Mutating a minibinder against Coffea cysteine proteinase inhibitor 7

The target was cysteine proteinase inhibitor 7 from Coffea.

Target sequence: MTEVATNFQMADITANHQITEVANNYMKEFQSTEVDAILKQAGETKLIVPGGWTPVNPLDPHIQELGRFAVDEHNKTTKNKLVFVAVVAGLQKPLGFATLYWLLIAAKDSKGKLGLYKALVIEYLTGVKKLLYFGAVPFVIKNKD

Starting binder sequence: LKELLRFLFKVAKMYVEQAKKAPGPEARFMEKTAEKLVKAILENAEDPEEKKEYEREYREVKQ

A model of the two together, with the target as the first chain:
Amino acid sequence: MTEVATNFQMADITANHQITEVANNYMKEFQSTEVDAILKQAGETKLIVPGGWTPVNPLDPHIQELGRFAVDEHNKTTKNKLVFVAVVAGLQKPLGFATLYWLLIAAKDSKGKLGLYKALVIEYLTGVKKLLYFGAVPFVIKNKD
Amino acid sequence: LKELLRFLFKVAKMYVEQAKKAPGPEARFMEKTAEKLVKAILENAEDPEEKKEYEREYREVKQ
């Protein structure tokens, strides 16, 4: 039986060339060793588990809620006042007791300027969430001229 | 900035297209999310002609 693949995830978002190019750049720079290094430096070595990251569907309301949570938590711990706009891409990694989410987030700074941010969120089976990492992502155009 | 806005706008169009396929409550959520993203894009669009083109394209995809 031929399986009808309904790719409503990153594949749908990356169907256009420009989206594919930016998503590919994000995924090329998104290595399990980068997240592992973040976790190690944060003292969370128990979260370093071998296994694949798989794309999330950013259209999922739960993924959008995770992105909003990440921005809200970041705002609590910094003097920046980011305004969450949307999660535009992401990866997940189930751990059994919890799931890691590596999210690409669009948000506005205090001047209303749009930017991209990346966040590492853990969600436990209980529904408890923690923000493990938040940082700005410079938008780099591969062909600057 | 222009390339970032173009990327985000394509994401917004994807939200609208998926909303057409979704049940009412999920569709409304996707539409609201797309609206927030487009509003932020328009506020950041410095070129008036590009802003008009975004507005036209958004209207068309929503039809």
């Amino acid at each position: 039986m031929t399986e009808v693949a309904t790719n409503f995830q990153m594949a749908d978002i990356t169907a256009n060339h420009q989206i594919t190019e930016v998503a590919n750049n994000y995924m090329k720079e998104f290595q399990s060793t980068e997240v592992d290094a973040i976790l190690k430096q944060a003292g969370e070595t128990k979260l370093i588990v071998p296994g694949g990251w798989t794309p999330v569907n950013p259209l999922d309301p739960h993924i959008q809620e995770l992105g909003r949570f990440a921005v809200d938590e970041h705002n609590k711990t910094t003097k920046n006042k980011l305004v969450f706009v949307a999660v535009v891409a992401g990866l997940q990694k189930p751990l059994g007791f919890a799931t890691l989410y590596w999210l690409l987030i669009a948000a506005k700074d205090s001047k209303g300027k749009l930017g991209l941010y990346k966040a590492l969120v853990i969600e436990y089976l209980t529904g408890v969430k923690k923000l493990l990492y938040f940082g700005a992502v410079p938008f780099v155009i591969k062909n600057k001229d | 900035l222009k390339e970032l806005l173009r990327f985000l706008f394509k994401v917004a169009k994807m939200y609208v297209e998926q909303a057409k396929k979704a049940p009412g409550p999920e569709a409304r959520f996707m539409e609201k999310t797309a609206e927030k993203l487009v509003k932020a894009i328009l506020e950041n669009a410095e070129d008036p002609e590009e802003k008009k083109e975004y507005e036209r394209e958004y209207r068309e995809v929503k039809q």

All structures were predicted, and every binding outcome was computed from their interfaces rather than measured.

The first mutant, L37T, was a poorer predicted binder than the starting design and was discarded. In the binder's second helix, leucine and threonine both rested against target V85. Threonine is shorter, more polar and less suited to a helix, so it probably made a weaker partner for the valine.

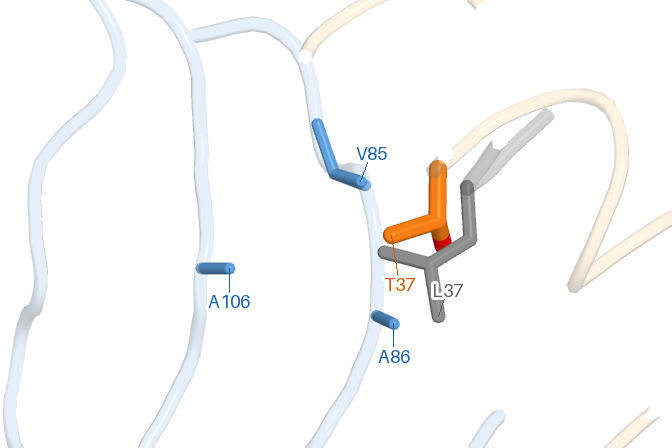
L37T, with the old side chain in gray, the new one in orange, and target V85, A86 and A106 in blue. The close-ups each come from a single predicted structure, whose polar contacts are dashed; the text follows the consensus of the predictions, so the two can differ.

A40Y was predicted to diminish binding greatly. The alanine, also in the second helix, had sat against target V85 and L114, whereas the mutant could not be placed reliably on the target. A space suited to a methyl group may have had no room for an aromatic ring.

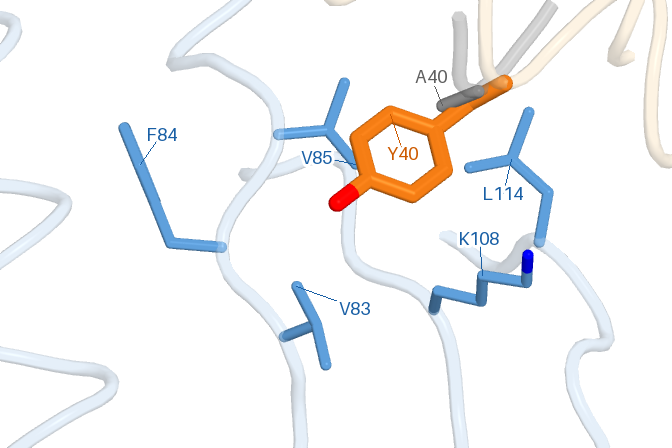
A40Y with target F84, V85, K108 and L114.

With L4W and F29Y together, computed binding went down. In the first helix, tryptophan kept the leucine's contacts with target L116 and F139, reached V137 and hydrogen-bonded to the F139 backbone. In the second, tyrosine lay against target P61 and Q64 as phenylalanine had. Binder F7 and L8 also gained packing, so the contacts did not explain the decline, and neither mutation could be blamed alone.

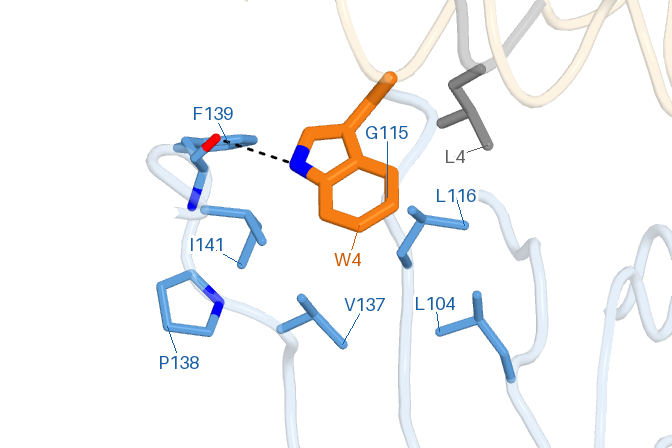
L4W with target L116, V137 and F139.

K36R was predicted to boost binding. The lysine in the second helix had only grazed target F84 and V85, but arginine packed against V85 and hydrogen-bonded to its backbone. This closer fit may have outweighed the cost of bringing a positive charge near target R68. The mutant became the best design so far.

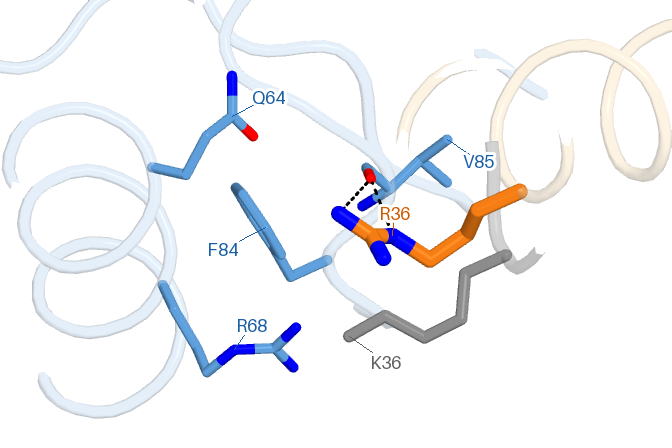
K36R with target Q64, R68, F84 and V85.

On this new background, L37T was predicted to be deleterious and was not kept. Threonine still touched target V85, while binder L4 gained contact with target L114 and binder Q18 with target N16. These additions apparently could not replace leucine's larger nonpolar surface.

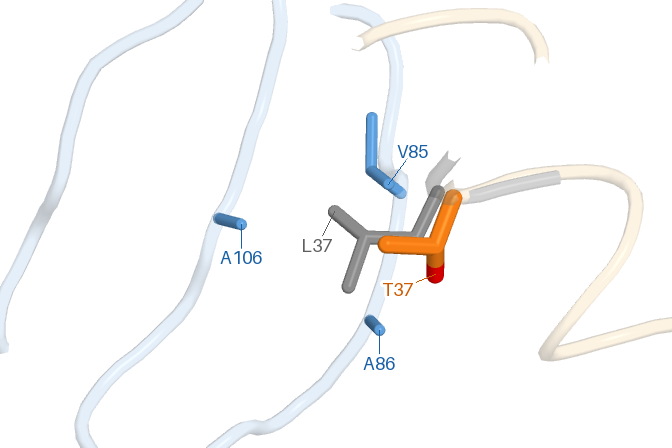
L37T beside target V85, A86 and A106.

The pair F29R and N44W was predicted to destabilize the complex severely, and no dependable binding arrangement emerged. Binder F29 had covered target P61 and Q64. Binder N44, further along the second helix, had packed against target K113 and L114 and hydrogen-bonded to the backbone of G112 and L114. Tryptophan cannot reproduce an amide's bonding pattern, although either mutation could have been responsible.

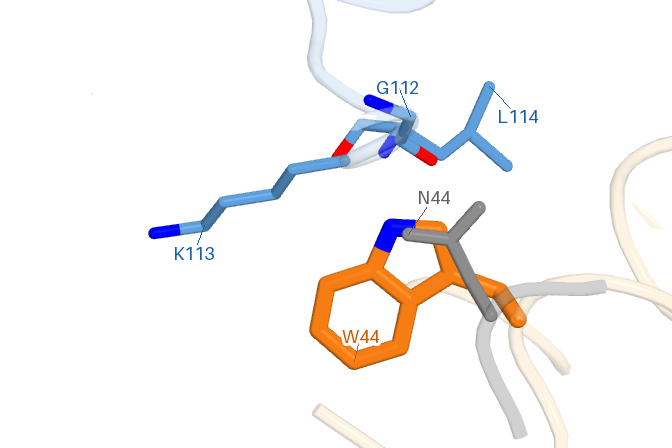
N44W with target G112, K113 and L114.

K62R was predicted to be neutral and was not retained. Neither side chain at this third-helix position made lasting contact with the target, and a new contact between binder L4 and target G115 brought no evident benefit.

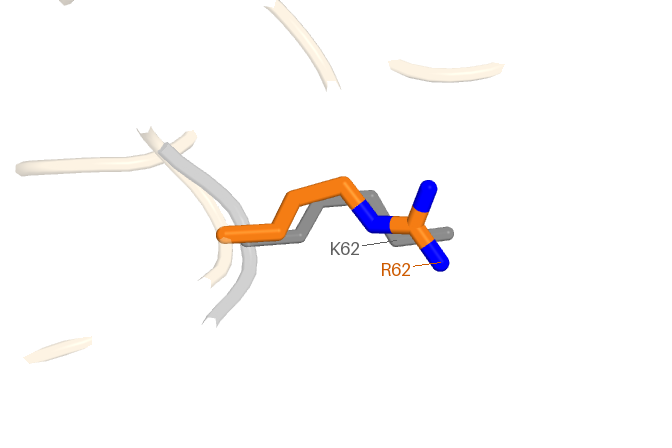
K62R, with no target residue near enough to draw.

R36F gave a far poorer predicted binder than the best design so far. Arginine had engaged both the side chain and backbone region of target V85, but the mutant's position on the target was uncertain. A rigid, nonpolar ring may have fitted badly beside that polar backbone and the charged target R68.

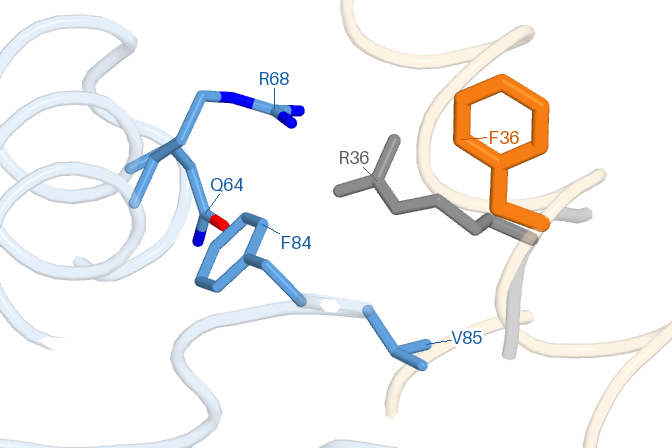
R36F with target Q64, R68, F84 and V85.

When K21H was combined with N44M, computed binding went down sharply, and the model settled on no convincing complex. Binder K21, in the first helix, had merely brushed target D12 and A15, whereas binder N44 had bonded to the backbone of target G112 and L114. Loss of the amide was thus the likelier cause, though it was not tested alone.

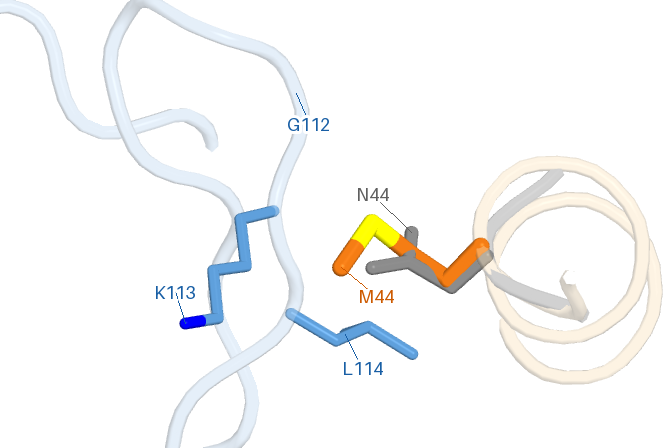
N44M laid onto the earlier design's pose, with target G112, K113 and L114.

Q18P was predicted to diminish binding. In the binder's first helix, glutamine had hydrogen-bonded to target N16 and touched I19 and L59; of these, proline kept only L59. Binder K10 gained a salt bridge to target E21 and binder Y15 reached target P58, but the lost contacts and proline's tendency to disrupt helices probably mattered more.

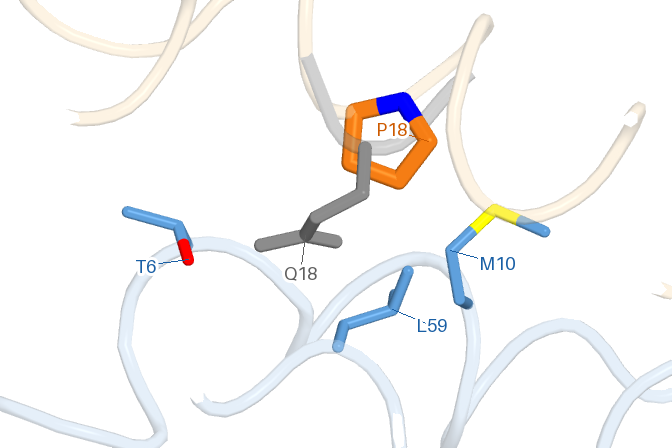
Q18P, with the old binder laid onto the new pose, beside target T6, M10 and L59.

E55A left computed binding essentially unchanged. This third-helix position had no persistent target partner before or after. Elsewhere, binder V11 met target V22 and binder M14 met target T20 and E21, without apparent advantage. The best design so far still carried only K36R.

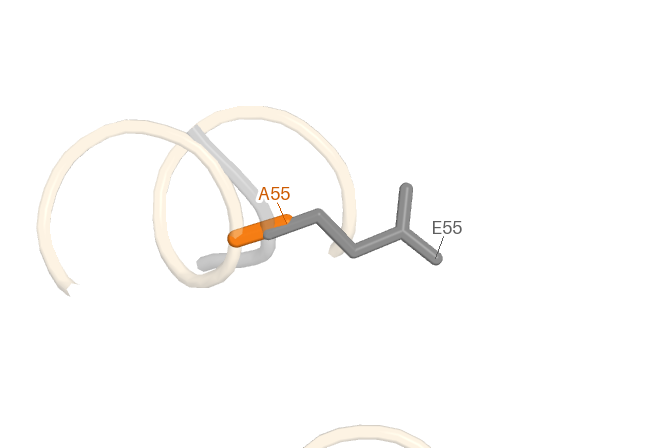
E55A, with no target residue within drawing range.

Y15A was predicted to stabilize the complex. Alanine gave up the tyrosine's hydrogen bond to the backbone of target V87 but stayed against target L59. Along the same first helix, L4 reached target L114, M14 reached target L59, and Q18 hydrogen-bonded to target N57. Removing the large ring may have let the helix settle more favorably. The mutation was carried forward.

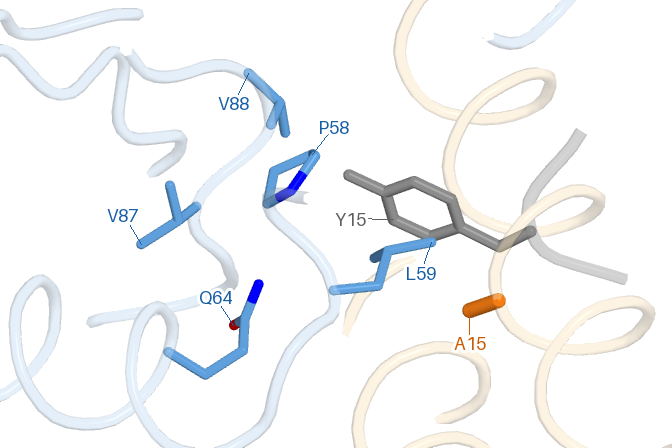
Y15A with target P58, L59, Q64, V87 and V88.

Adding L1N and E17R produced a better predicted binder. Binder residue 1, in the terminal loop, held no steady contact in either form. Arginine in the first helix lightly touched target Q18, where glutamate had lacked a regular partner, and binder M14 lost contact with target L59. These small shifts did not explain the gain or single out either mutation. Both joined the best design so far.

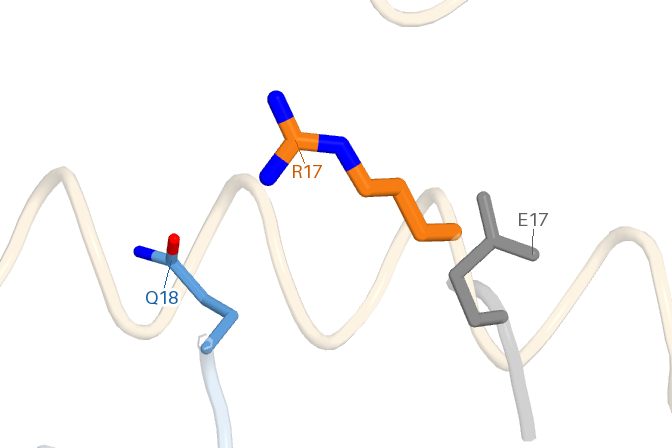
E17R beside target Q18.

F29H was predicted to be neutral and was set aside. Histidine preserved the packing against target P61 and Q64 and added a hydrogen bond to E65, while binder R36 lost its packing with target V85. Either ring seemed adequate for this partly polar patch.

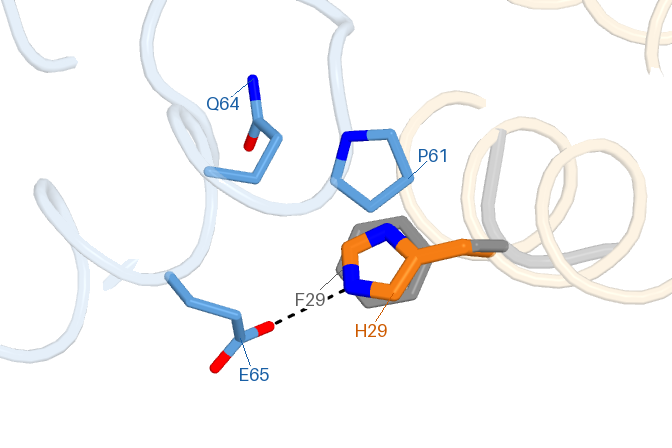
F29H with target P61, Q64 and E65.

With I41T, computed binding stayed about level, and the mutation was dropped. Both side chains only skimmed target L114 from the second helix, which suggested a peripheral role. Here too, binder R36 ceased to pack against target V85.

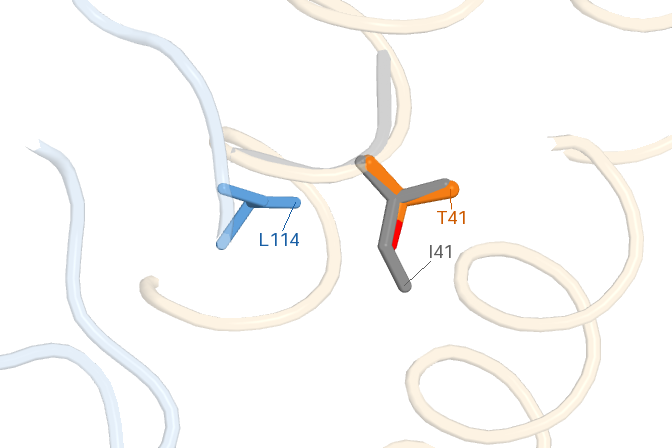
I41T beside target L114.

The mutant carrying K21R and L37M was a comparable predicted binder and was not adopted. Binder residue 21 had no stable target contact in either form, and methionine covered target V85 and A86 just as leucine had. Unlike threonine, it probably supplied enough nonpolar reach for this strand.

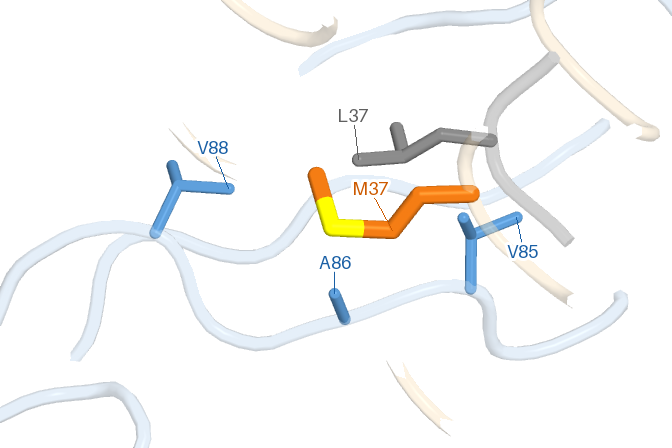
L37M with target V85, A86 and V88.

K10H made no appreciable difference to predicted binding and was left out. In the first helix, histidine exchanged the lysine's glancing contact with target Q18 for packing against target I19. Binder F7 gained target A23 while binder M14 lost target Q18, so the changes may have balanced.

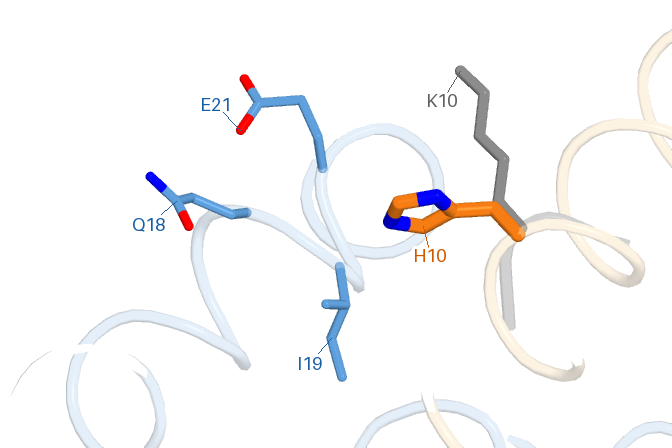
K10H with target Q18, I19 and E21.

Together, E3V and A40S were predicted to be neutral, and neither was kept. Valine in the first helix held target F139 but lost I141; binder M14 regained target L59, and binder F7 lost target F139. Serine preserved the alanine's contacts with target V85 and L114, consistent with a site that accepts small side chains.

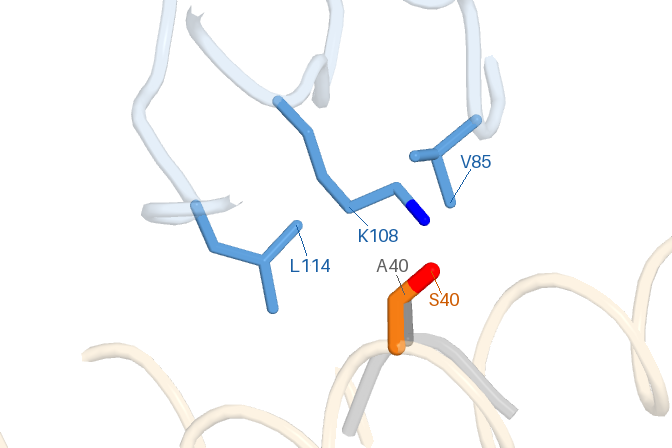
A40S with target V85, K108 and L114.

R36E left computed binding about the same, so arginine stayed. Glutamate lost the backbone hydrogen bond and scarcely reached target V85, and binder M14 parted from target Q18. Reversing the charge also removed the likely repulsion from target R68, which may have compensated.

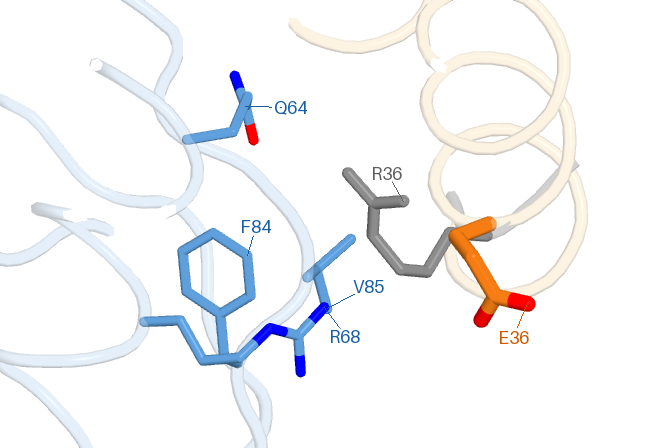
R36E with target Q64, R68, F84 and V85.

The best design overall carried L1N, Y15A, E17R and K36R. It was a far better predicted binder than the starting design, with a confidently modelled interface.

Final binder sequence: NKELLRFLFKVAKMAVRQAKKAPGPEARFMEKTAERLVKAILENAEDPEEKKEYEREYREVKQ

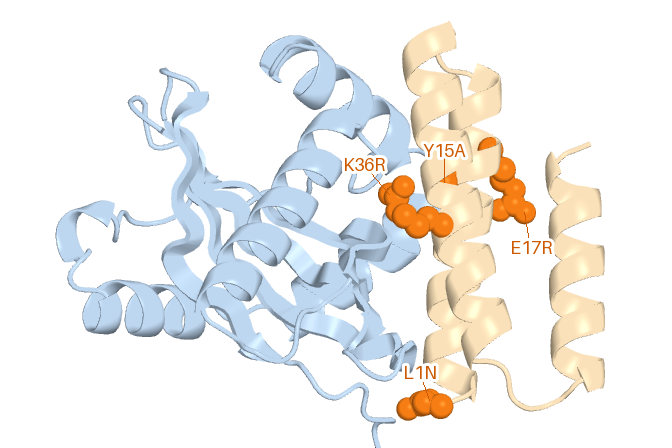
The final complex, with the target in pale blue, the binder in pale orange, and side chains that differ from the start as orange spheres.

The predictions favored two binder helices presenting a largely nonpolar face to the target's strands and nearby loops. In the first, L4, F7, L8 and V11 covered target V22, V88, A106, L114, L116 and F139. Alanine was preferred to tyrosine at binder position 15, beside target L59, and binder Q18 supplied a hydrogen bond to target N57. Binder N1 and R17 were favored as a pair for unclear reasons, while the third-helix mutations mattered little.

In the second helix, the predictions accepted phenylalanine or histidine at position 29, against target P61 and Q64. Around target V85, they favored arginine or glutamate at binder position 36, leucine or methionine at 37, and a small residue at 40. Binder E43 formed a salt bridge with target K108, and binder N44 offered its amide to the backbone of target G112 and L114. The binder changes to avoid were proline at 18, threonine at 37, aromatic rings at 36 or 40, the pairing of L4W with F29Y and, on the evidence of double mutants only, a large nonpolar replacement for N44.